The target is the large polyvalent protein-associated domain-containing protein from Bacteroides.

Target sequence: MNKMTKNNIAMINREPGFRYRLLSRLQSDCDYYLGNGNRCKKHLWAGDEQEQINLMIELHNSFGPDKKPEWLTMDEILEYRNKMVATT

Starting nanobody, numbered sequentially along the chain: QVQLVESGGGLVQPGGSLRLSCAASGFDLDLYAMGWFRQDPGKEREFVAALSGVLGVTAYADSVKGRFTISRDNAKNTLYLQMNNPKPEDTAVYYCARILTILYYSSVTDPVYWGQGTQVTVSS

Here is the predicted structure of the unmutated complex.
């Protein structure tokens, strides 16, 4: 288990409020990366496109059906993956 | 609609091996944390093993570490439990489940979906 995976596990094990705020930050980083951030991965919280998306997926899954954030769906996370991780 | 169907249970001798399968439908297995649980009649279910969705992390109950291996085949949308060197105390009904996370709420995990179970009997 690498260092990035260990750090991601620690984040998923935090209290719900922290997890909502982190997920919001991760989304904002993706929006910047795809927009004015010129696809610079150093602006991503995780520092890597695939790691960023994986953390978003795990955080989103950590909320039960009645606790999902209203402002982000799994389909939207997968669309970020499509735009950020696909062929390039 | 989400469905989980376990198979591969049966009678096995101590020291042998058995592989349980859990066919998932209605969702992509590779996005969600999954687990195996087991239950003796009249007792609470017991955690056996779990696999994270995208982080590649596994967890095992101490009683099965080194003997059981959780894995998945994303092309078949199927979760596996390889049971090597089974012991009589491993006799139980085994259930697969989709869980919220491998770590958060591990002491209070409320799996969202369960299979119907498959019986494993380890002869003495």
């Amino acid at each position: 288990m690498n260092k990035m995976t260990k750090n991601n596990i620690a984040m998923i094990n935090r209290e719900p409020g922290f997890r909502y705020r982190l997920l919001s930050r991760l989304q904002s980083d993706c929006d910047y990366y795809l927009g004015n951030g010129n696809r610079c991965k150093k602006h991503l919280w995780a520092g890597d496109e695939q790691e960023q998306i994986n953390l978003m997926i795990e955080l989103h899954n950590s909320f039960g059906p009645d606790k999902k954030p209203e402002w982000l769906t799994m389909d939207e996370i997968l669309e970020y993956r499509n735009k950020m991780v696909a062929t390039t | 609609q989400v469905q989980l169907v376990e198979s591969g249970g049966g009678l096995v001798q101590p020291g042998g091996s058995l592989r349980l399968s859990c066919a998932a439908s209605g969702f992509d297995l590779d996005l969600y944390a999954m687990g195996w649980f087991r239950q003796d009649p009249g007792k609470e279910r017991e955690f056996v093993a779990a696999l994270s969705g995208v982080l590649g992390v596994t967890a095992y109950a101490d009683s099965v570490k080194g003997r059981f291996t959780i894995s998945r085949d994303n092309a078949k949308n199927t979760l596996y439990l390889q049971m090597n060197n089974p012991k009589p105390e491993d006799t139980a009904v085994y259930y697969c489940a989709r869980i919220l996370t491998i770590l958060y709420y591990s002491s209070v995990t409320d799996p969202v979906y369960w299979g119907q179970g498959t019986q494993v009997t380890v002869s003495s």

Every structure and binding outcome described here is computed rather than measured.

We begin with L100->R in CDR3, where the leucine rests against target G64. Judged against the starting reference, the mutant's predicted hold on the target is looser. The arginine hydrogen-bonds to the backbone of target S62 but gives up the packing on G64, so this loop probably favors a nonpolar partner.

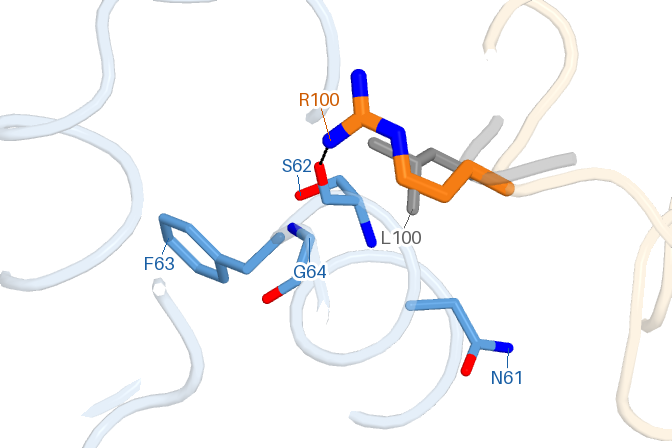
L100->R beside target N61, S62, F63 and G64, with the old side chain gray, the new one orange and target residues blue. Here and below, any dashes link polar atoms that lie close in one sampled model; the text goes by what most predictions agree on, which may be fewer bonds.

V54->K/L55->Y changes neighbors in CDR2. The valine lies on target N54, I57 and E58, its backbone hydrogen-bonded to E58, while the leucine touches N8 and E58. The pair yields a binder predicted to grip far less firmly than the reference. No reliable pose emerges, and the substitutions cannot be judged separately.

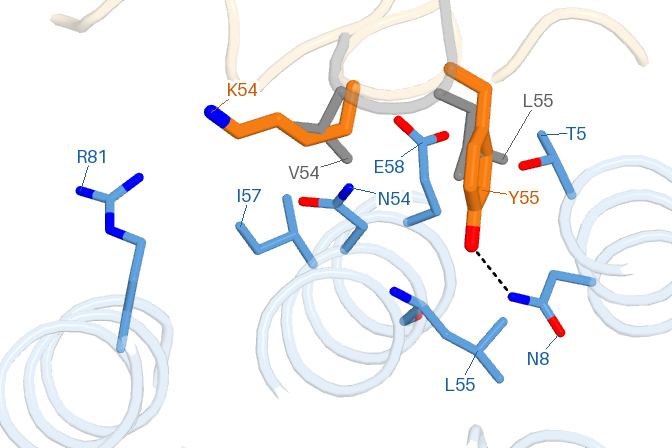
V54->K/L55->Y with target N8, N54, I57 and E58.

Y104->D replaces a CDR3 tyrosine that only grazes target N13 and S62. Predicted affinity is higher, and this mutant becomes the reference. The aspartate makes no lasting contact, but binder T101 now packs on target I12 and hydrogen-bonds to N13, and the V54 backbone bonds to target N54, while L103 leaves target I9. Removing the ring may let CDR3 settle differently.

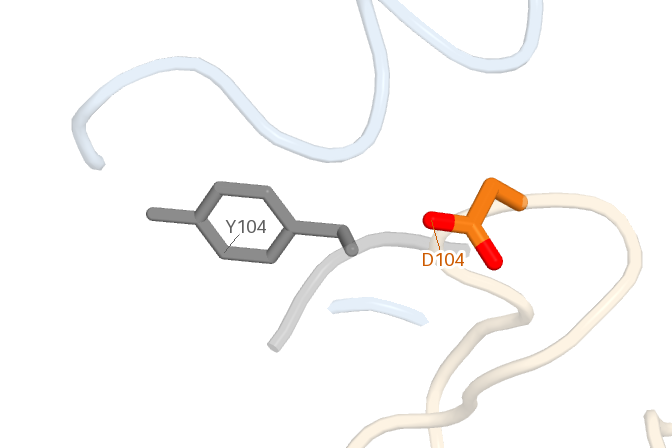
Y104->D, with the old binder laid onto the new pose and no target residue close enough to draw.

In G53->K/Y113->R, the CDR2 glycine has a backbone hydrogen bond to target E58, and the CDR3 tyrosine just brushes P65. The computed binding is greatly weakened relative to the reference, with no convincing placement on the target. Lysine might seem a natural partner for E58, but there may be no room for it where the backbone comes so close. The arginine could also be responsible.

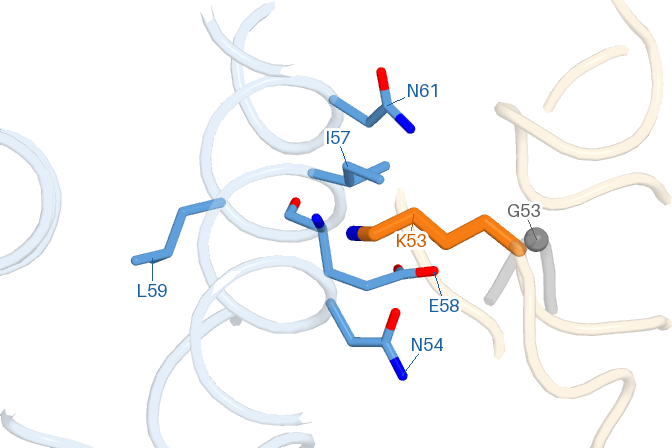
G53->K laid onto the earlier design's pose, near target N54, I57, E58 and N61.

Next comes L55->Y alone, replacing the leucine against target N8 and E58. The modelled complex appears far less stable than the reference. The tyrosine packs on target N8, N54 and E58 and hydrogen-bonds to N8 and the backbone of target L55. However, the binder loses the bond from V54 to target N54 and those from T101 and I102 to N13. Accommodating the ring seems to cost contacts elsewhere.

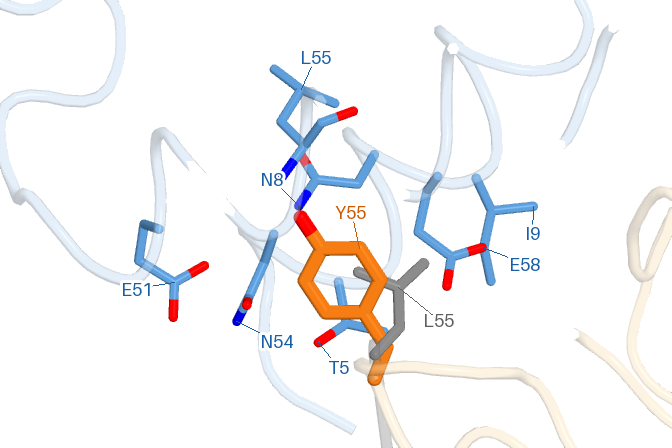
L55->Y among target N8, N54, L55 and E58.

L31->F/L103->I/T109->Y spans CDR1 and CDR3. Binder L31 packs on target L78 and bonds through its backbone to N61, L103 now lies against N13, and T109 scarcely reaches N13. The mutant's predicted hold is much looser than the reference's. Without a dependable pose, crowding by either new ring is only a guess.

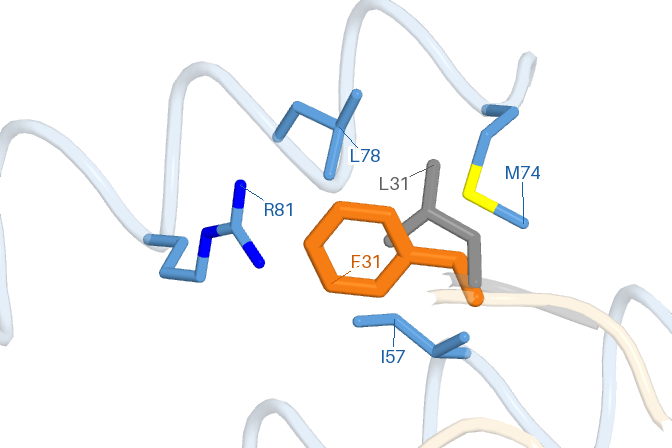
L31->F laid onto the earlier design's pose, near target I57, M74, L78 and R81.

G53->K/V54->N/T101->I alters the CDR2 pair whose backbone bonds to target E58, along with the threonine that touches I12 and S62 and hydrogen-bonds to N13. This binder is expected to grip far less firmly than the reference, and it finds no credible pose. Asparagine makes the contact with target I57 polar, and isoleucine lacks threonine's hydroxyl. Either could matter, as could the lysine.

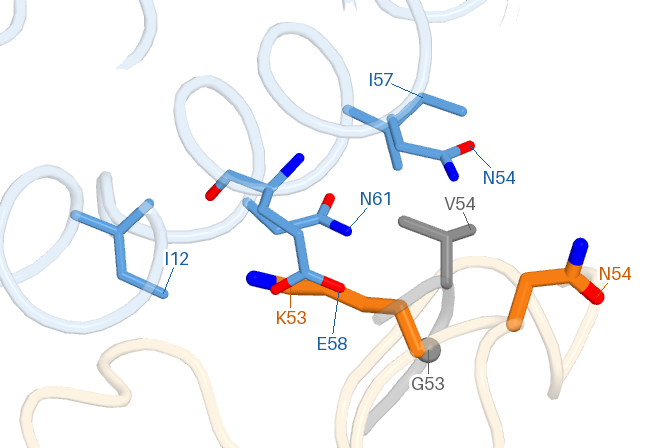
G53->K/V54->N laid onto the earlier design's pose, near target N54, I57 and E58.

L31->I/I102->Y changes the leucine on target L78 and a CDR3 isoleucine whose backbone bonds to N13. Predicted affinity is lower than the reference's. Binder I31 keeps the bond to N61 and covers target I57, M74 and L78, with Y32 also reaching M74, but Y102 hardly meets N13. Binder T101 trades its N13 bond and S62 contact for E58, and V54 loses its bond to target N54. The rearrangement plausibly outweighs the added packing.

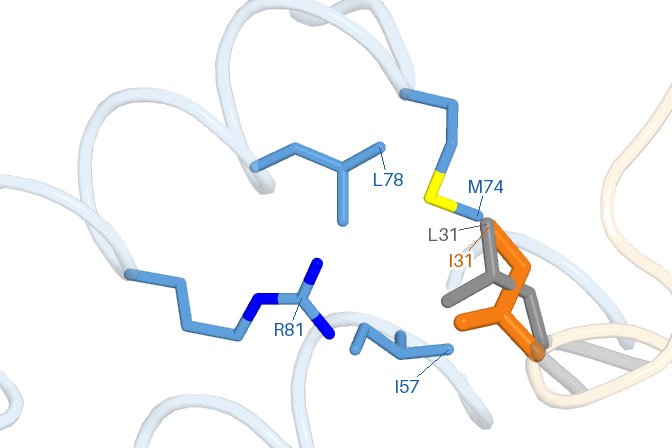
L31->I against target I57, M74 and L78.

L55->Y/L103->F/D110->S replaces the leucine on target N8 and E58, the leucine on N13, and a CDR3 aspartate with no persistent contact. Computed binding is improved, making this the new reference. Y55 now lies across target T5, I9, N54 and E58, F103 covers I9 and I12, and V112 reaches P65, while S110 stays clear. Binder V57 leaves I9, and the bonds from V54 to target N54 and from T101 to N13 disappear.

Since L55->Y alone was unfavorable, its effect depends on one or both companions. The two rings may work together by burying the nonpolar face around target I9, although a contribution from S110 cannot be excluded.

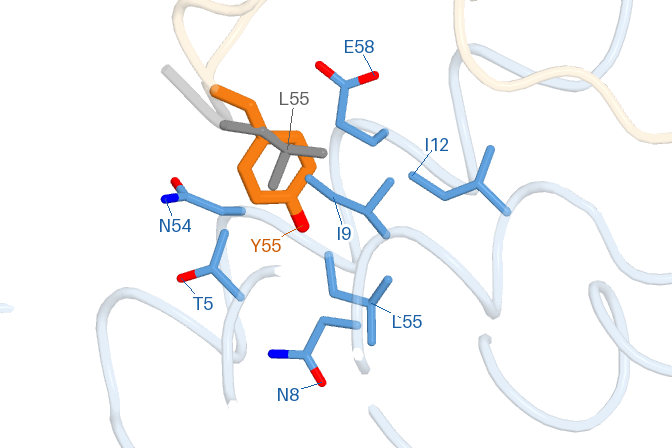
L55->Y with target T5, I9, I12, N54 and E58.

D30->S/A33->S changes two CDR1 residues, neither in steady contact with the target. The modelled complex appears more stable than the reference, and both serines are carried forward. S30 remains out of contact and S33 only skims target E58. Binder V57 picks up target M1, while the backbone bonds from G53 and V54 to E58 are lost. These contacts do not readily explain the gain.

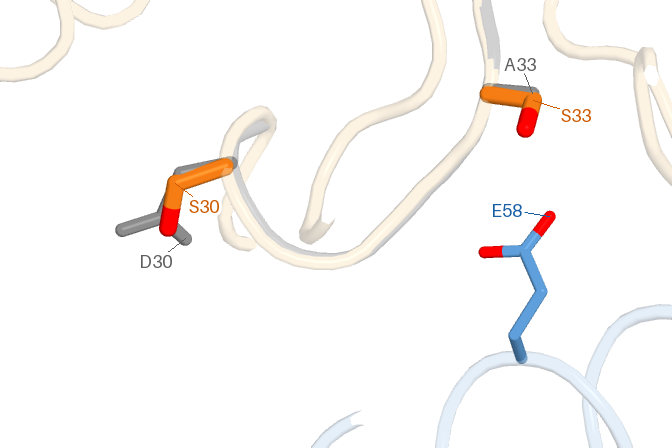
D30->S/A33->S with target E58.

S33->H/Y55->K/L100->F involves the serine near target E58, the leucine now spread over S62, F63 and G64, and the tyrosine on T5, I9, N54 and E58, which here also bonds to the backbone of target L55. The predicted hold is far looser than the reference's, with no trustworthy pose. Lysine would be a poor substitute for the ring's broad surface, but the other changes may share the blame.

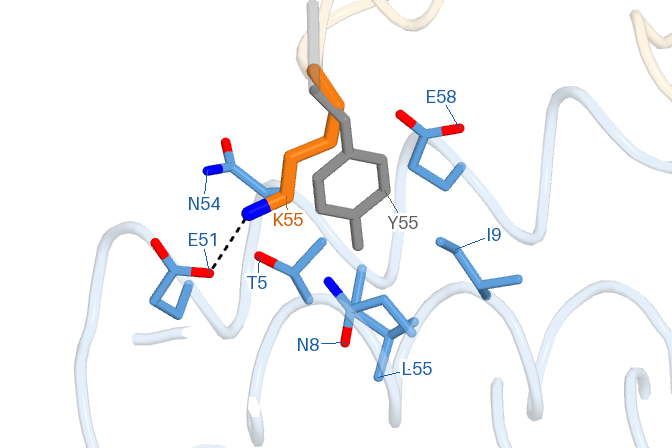
Y55->K near target T5, I9, N54, L55 and E58.

Y32->D replaces the CDR1 tyrosine that packs on target N61. It yields a binder predicted to grip much less firmly than the reference, and the complex no longer takes a well-defined shape. As a lone substitution, it points squarely at this position. A short, charged side chain probably cannot cover N61 or support the loop as the ring does.

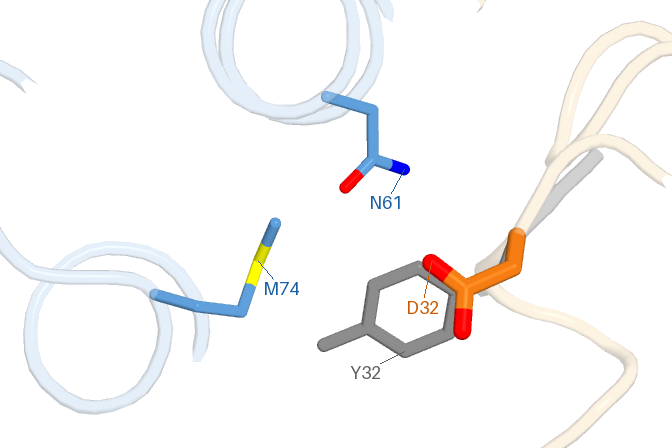
Y32->D beside target N61 and M74.

L31->M/L100->D/D104->N alters the leucine on target L78, the leucine on S62 to G64, and an aspartate now just within reach of N13. Predicted affinity is far below the reference's, and the pose is unresolved. Aspartate at 100 is a reasonable suspect, since it puts a charge in place of nonpolar packing, but it is not tested alone.

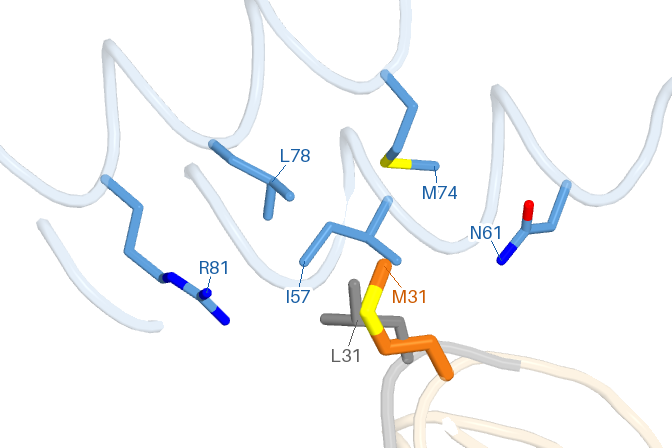
L31->M near target I57, N61, M74 and L78.

L100->G removes the side chain lying on target S62, F63 and G64. Computed binding is greatly weakened relative to the reference. The glycine makes only glancing contact with target N61 and S62, and a restored backbone bond from binder V54 to E58 does not compensate. Lost packing is the likely cause, perhaps compounded by a more flexible CDR3.

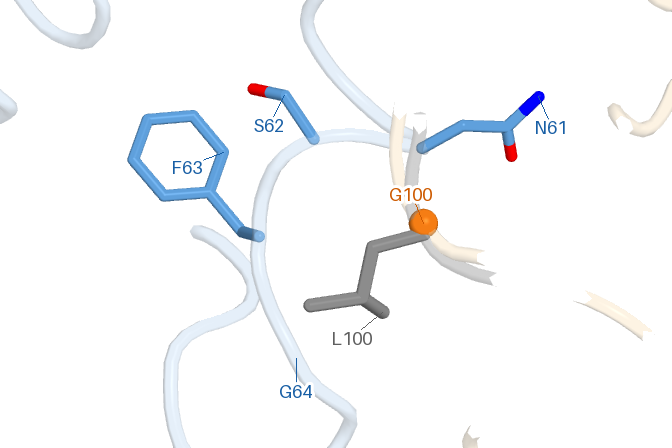
L100->G beside target N61, S62, F63 and G64.

D104->A trims the aspartate that lightly touches target N13. The modelled complex appears about as stable as the reference, which keeps its aspartate. Alanine makes the same marginal contact. The charge therefore seems dispensable, suggesting that the earlier gain at 104 came from removing the tyrosine.

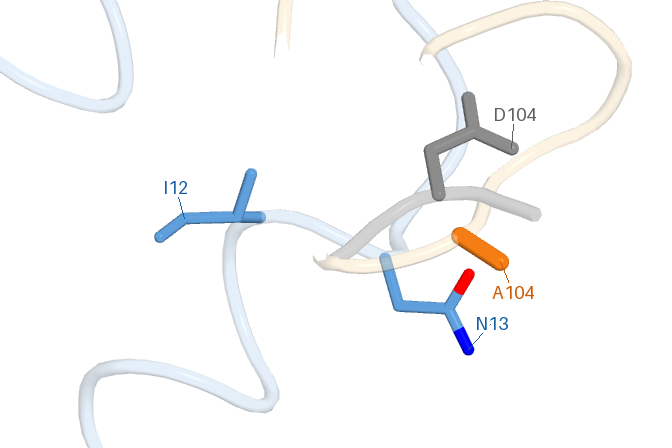
D104->A near target I12 and N13.

I102->F enlarges a CDR3 residue that by now has no stable contact with the target. The mutant's predicted hold is looser than the reference's. The ring only brushes target I12, N13 and S62. Binder T101 gains contacts with E58 and N61, including a backbone bond to N61, while L100 loses S62 and V57 loses M1. T101 also met E58 in the mutant carrying Y102, so a ring here may displace its neighbors while adding little itself.

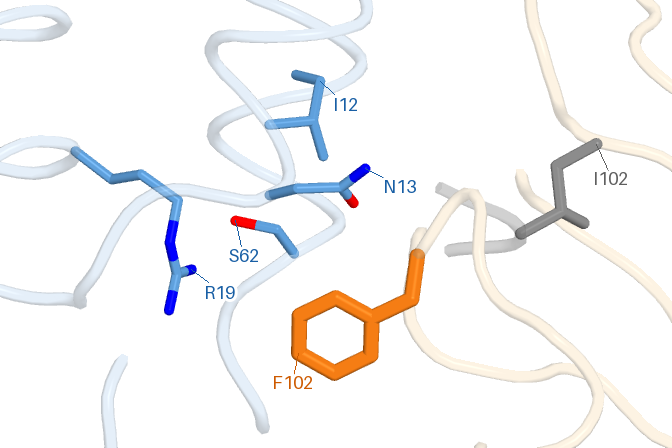
I102->F with target I12, N13 and S62.

L100->I swaps the leucine on target S62, F63 and G64 for its isomer. This binder is predicted to grip far less firmly than the reference. Isoleucine keeps S62 and G64 but misses F63, and binder V54 again recovers its backbone bond to E58. Hydrophobicity alone is apparently insufficient, and branching next to the backbone may spoil the fit.

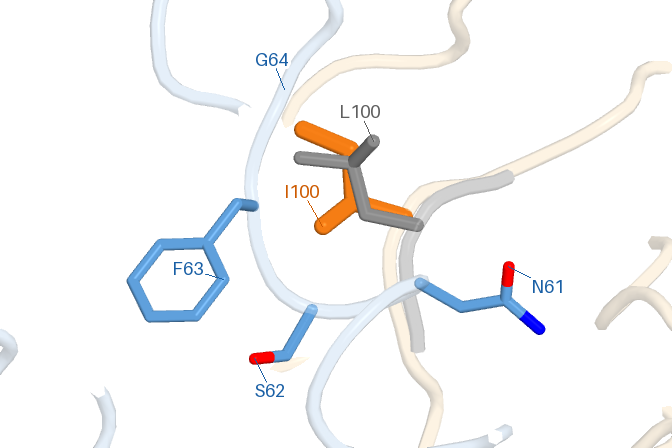
L100->I beside target S62, F63 and G64.

The best design overall carries D30->S/A33->S/L55->Y/L103->F/Y104->D/D110->S. It is predicted to bind far better than the start, with a confidently modelled interface.

Final sequence: QVQLVESGGGLVQPGGSLRLSCAASGFDLSLYSMGWFRQDPGKEREFVAALSGVYGVTAYADSVKGRFTISRDNAKNTLYLQMNNPKPEDTAVYYCARILTIFDYSSVTSPVYWGQGTQVTVSS

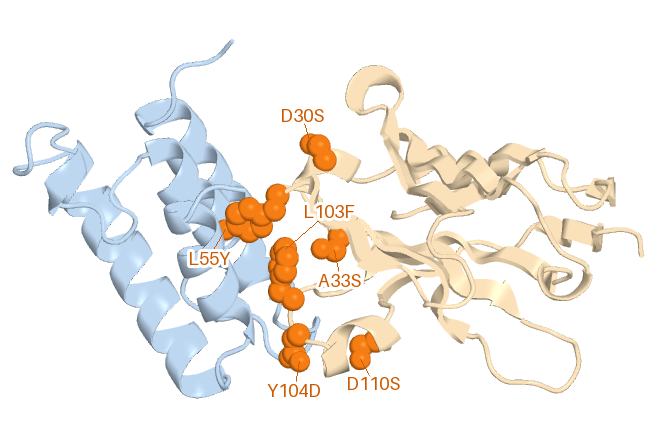
The final complex, with the target pale blue, the binder pale orange and side chains that differ from the start as orange spheres.

The predictions favor well-fitted packing on this target over additional hydrogen bonds. In CDR1, keep L31 on target L78, its backbone bonded to N61, and the Y32 ring against N61. In CDR2, the favored arrangement has a compact V54 on target N54, I57 and E58, V57 on M1, and Y55 reaching T5 and I9. That tyrosine is favored only in the company of F103 and S110, with F103 covering target I9 and I12. In CDR3, position 100 prefers leucine on target S62 to G64 over arginine, glycine or isoleucine, flanked by T101 on I12 and S62 and V112 on P65.

The models also favor a small residue at 104 and the serine pair at 30 and 33, though these hardly touch the target. They argue against aspartate at 32 and aromatic rings at 102. Every mutant placing lysine in CDR2 is predicted to fare badly despite the nearby target E58, although each carries other substitutions too.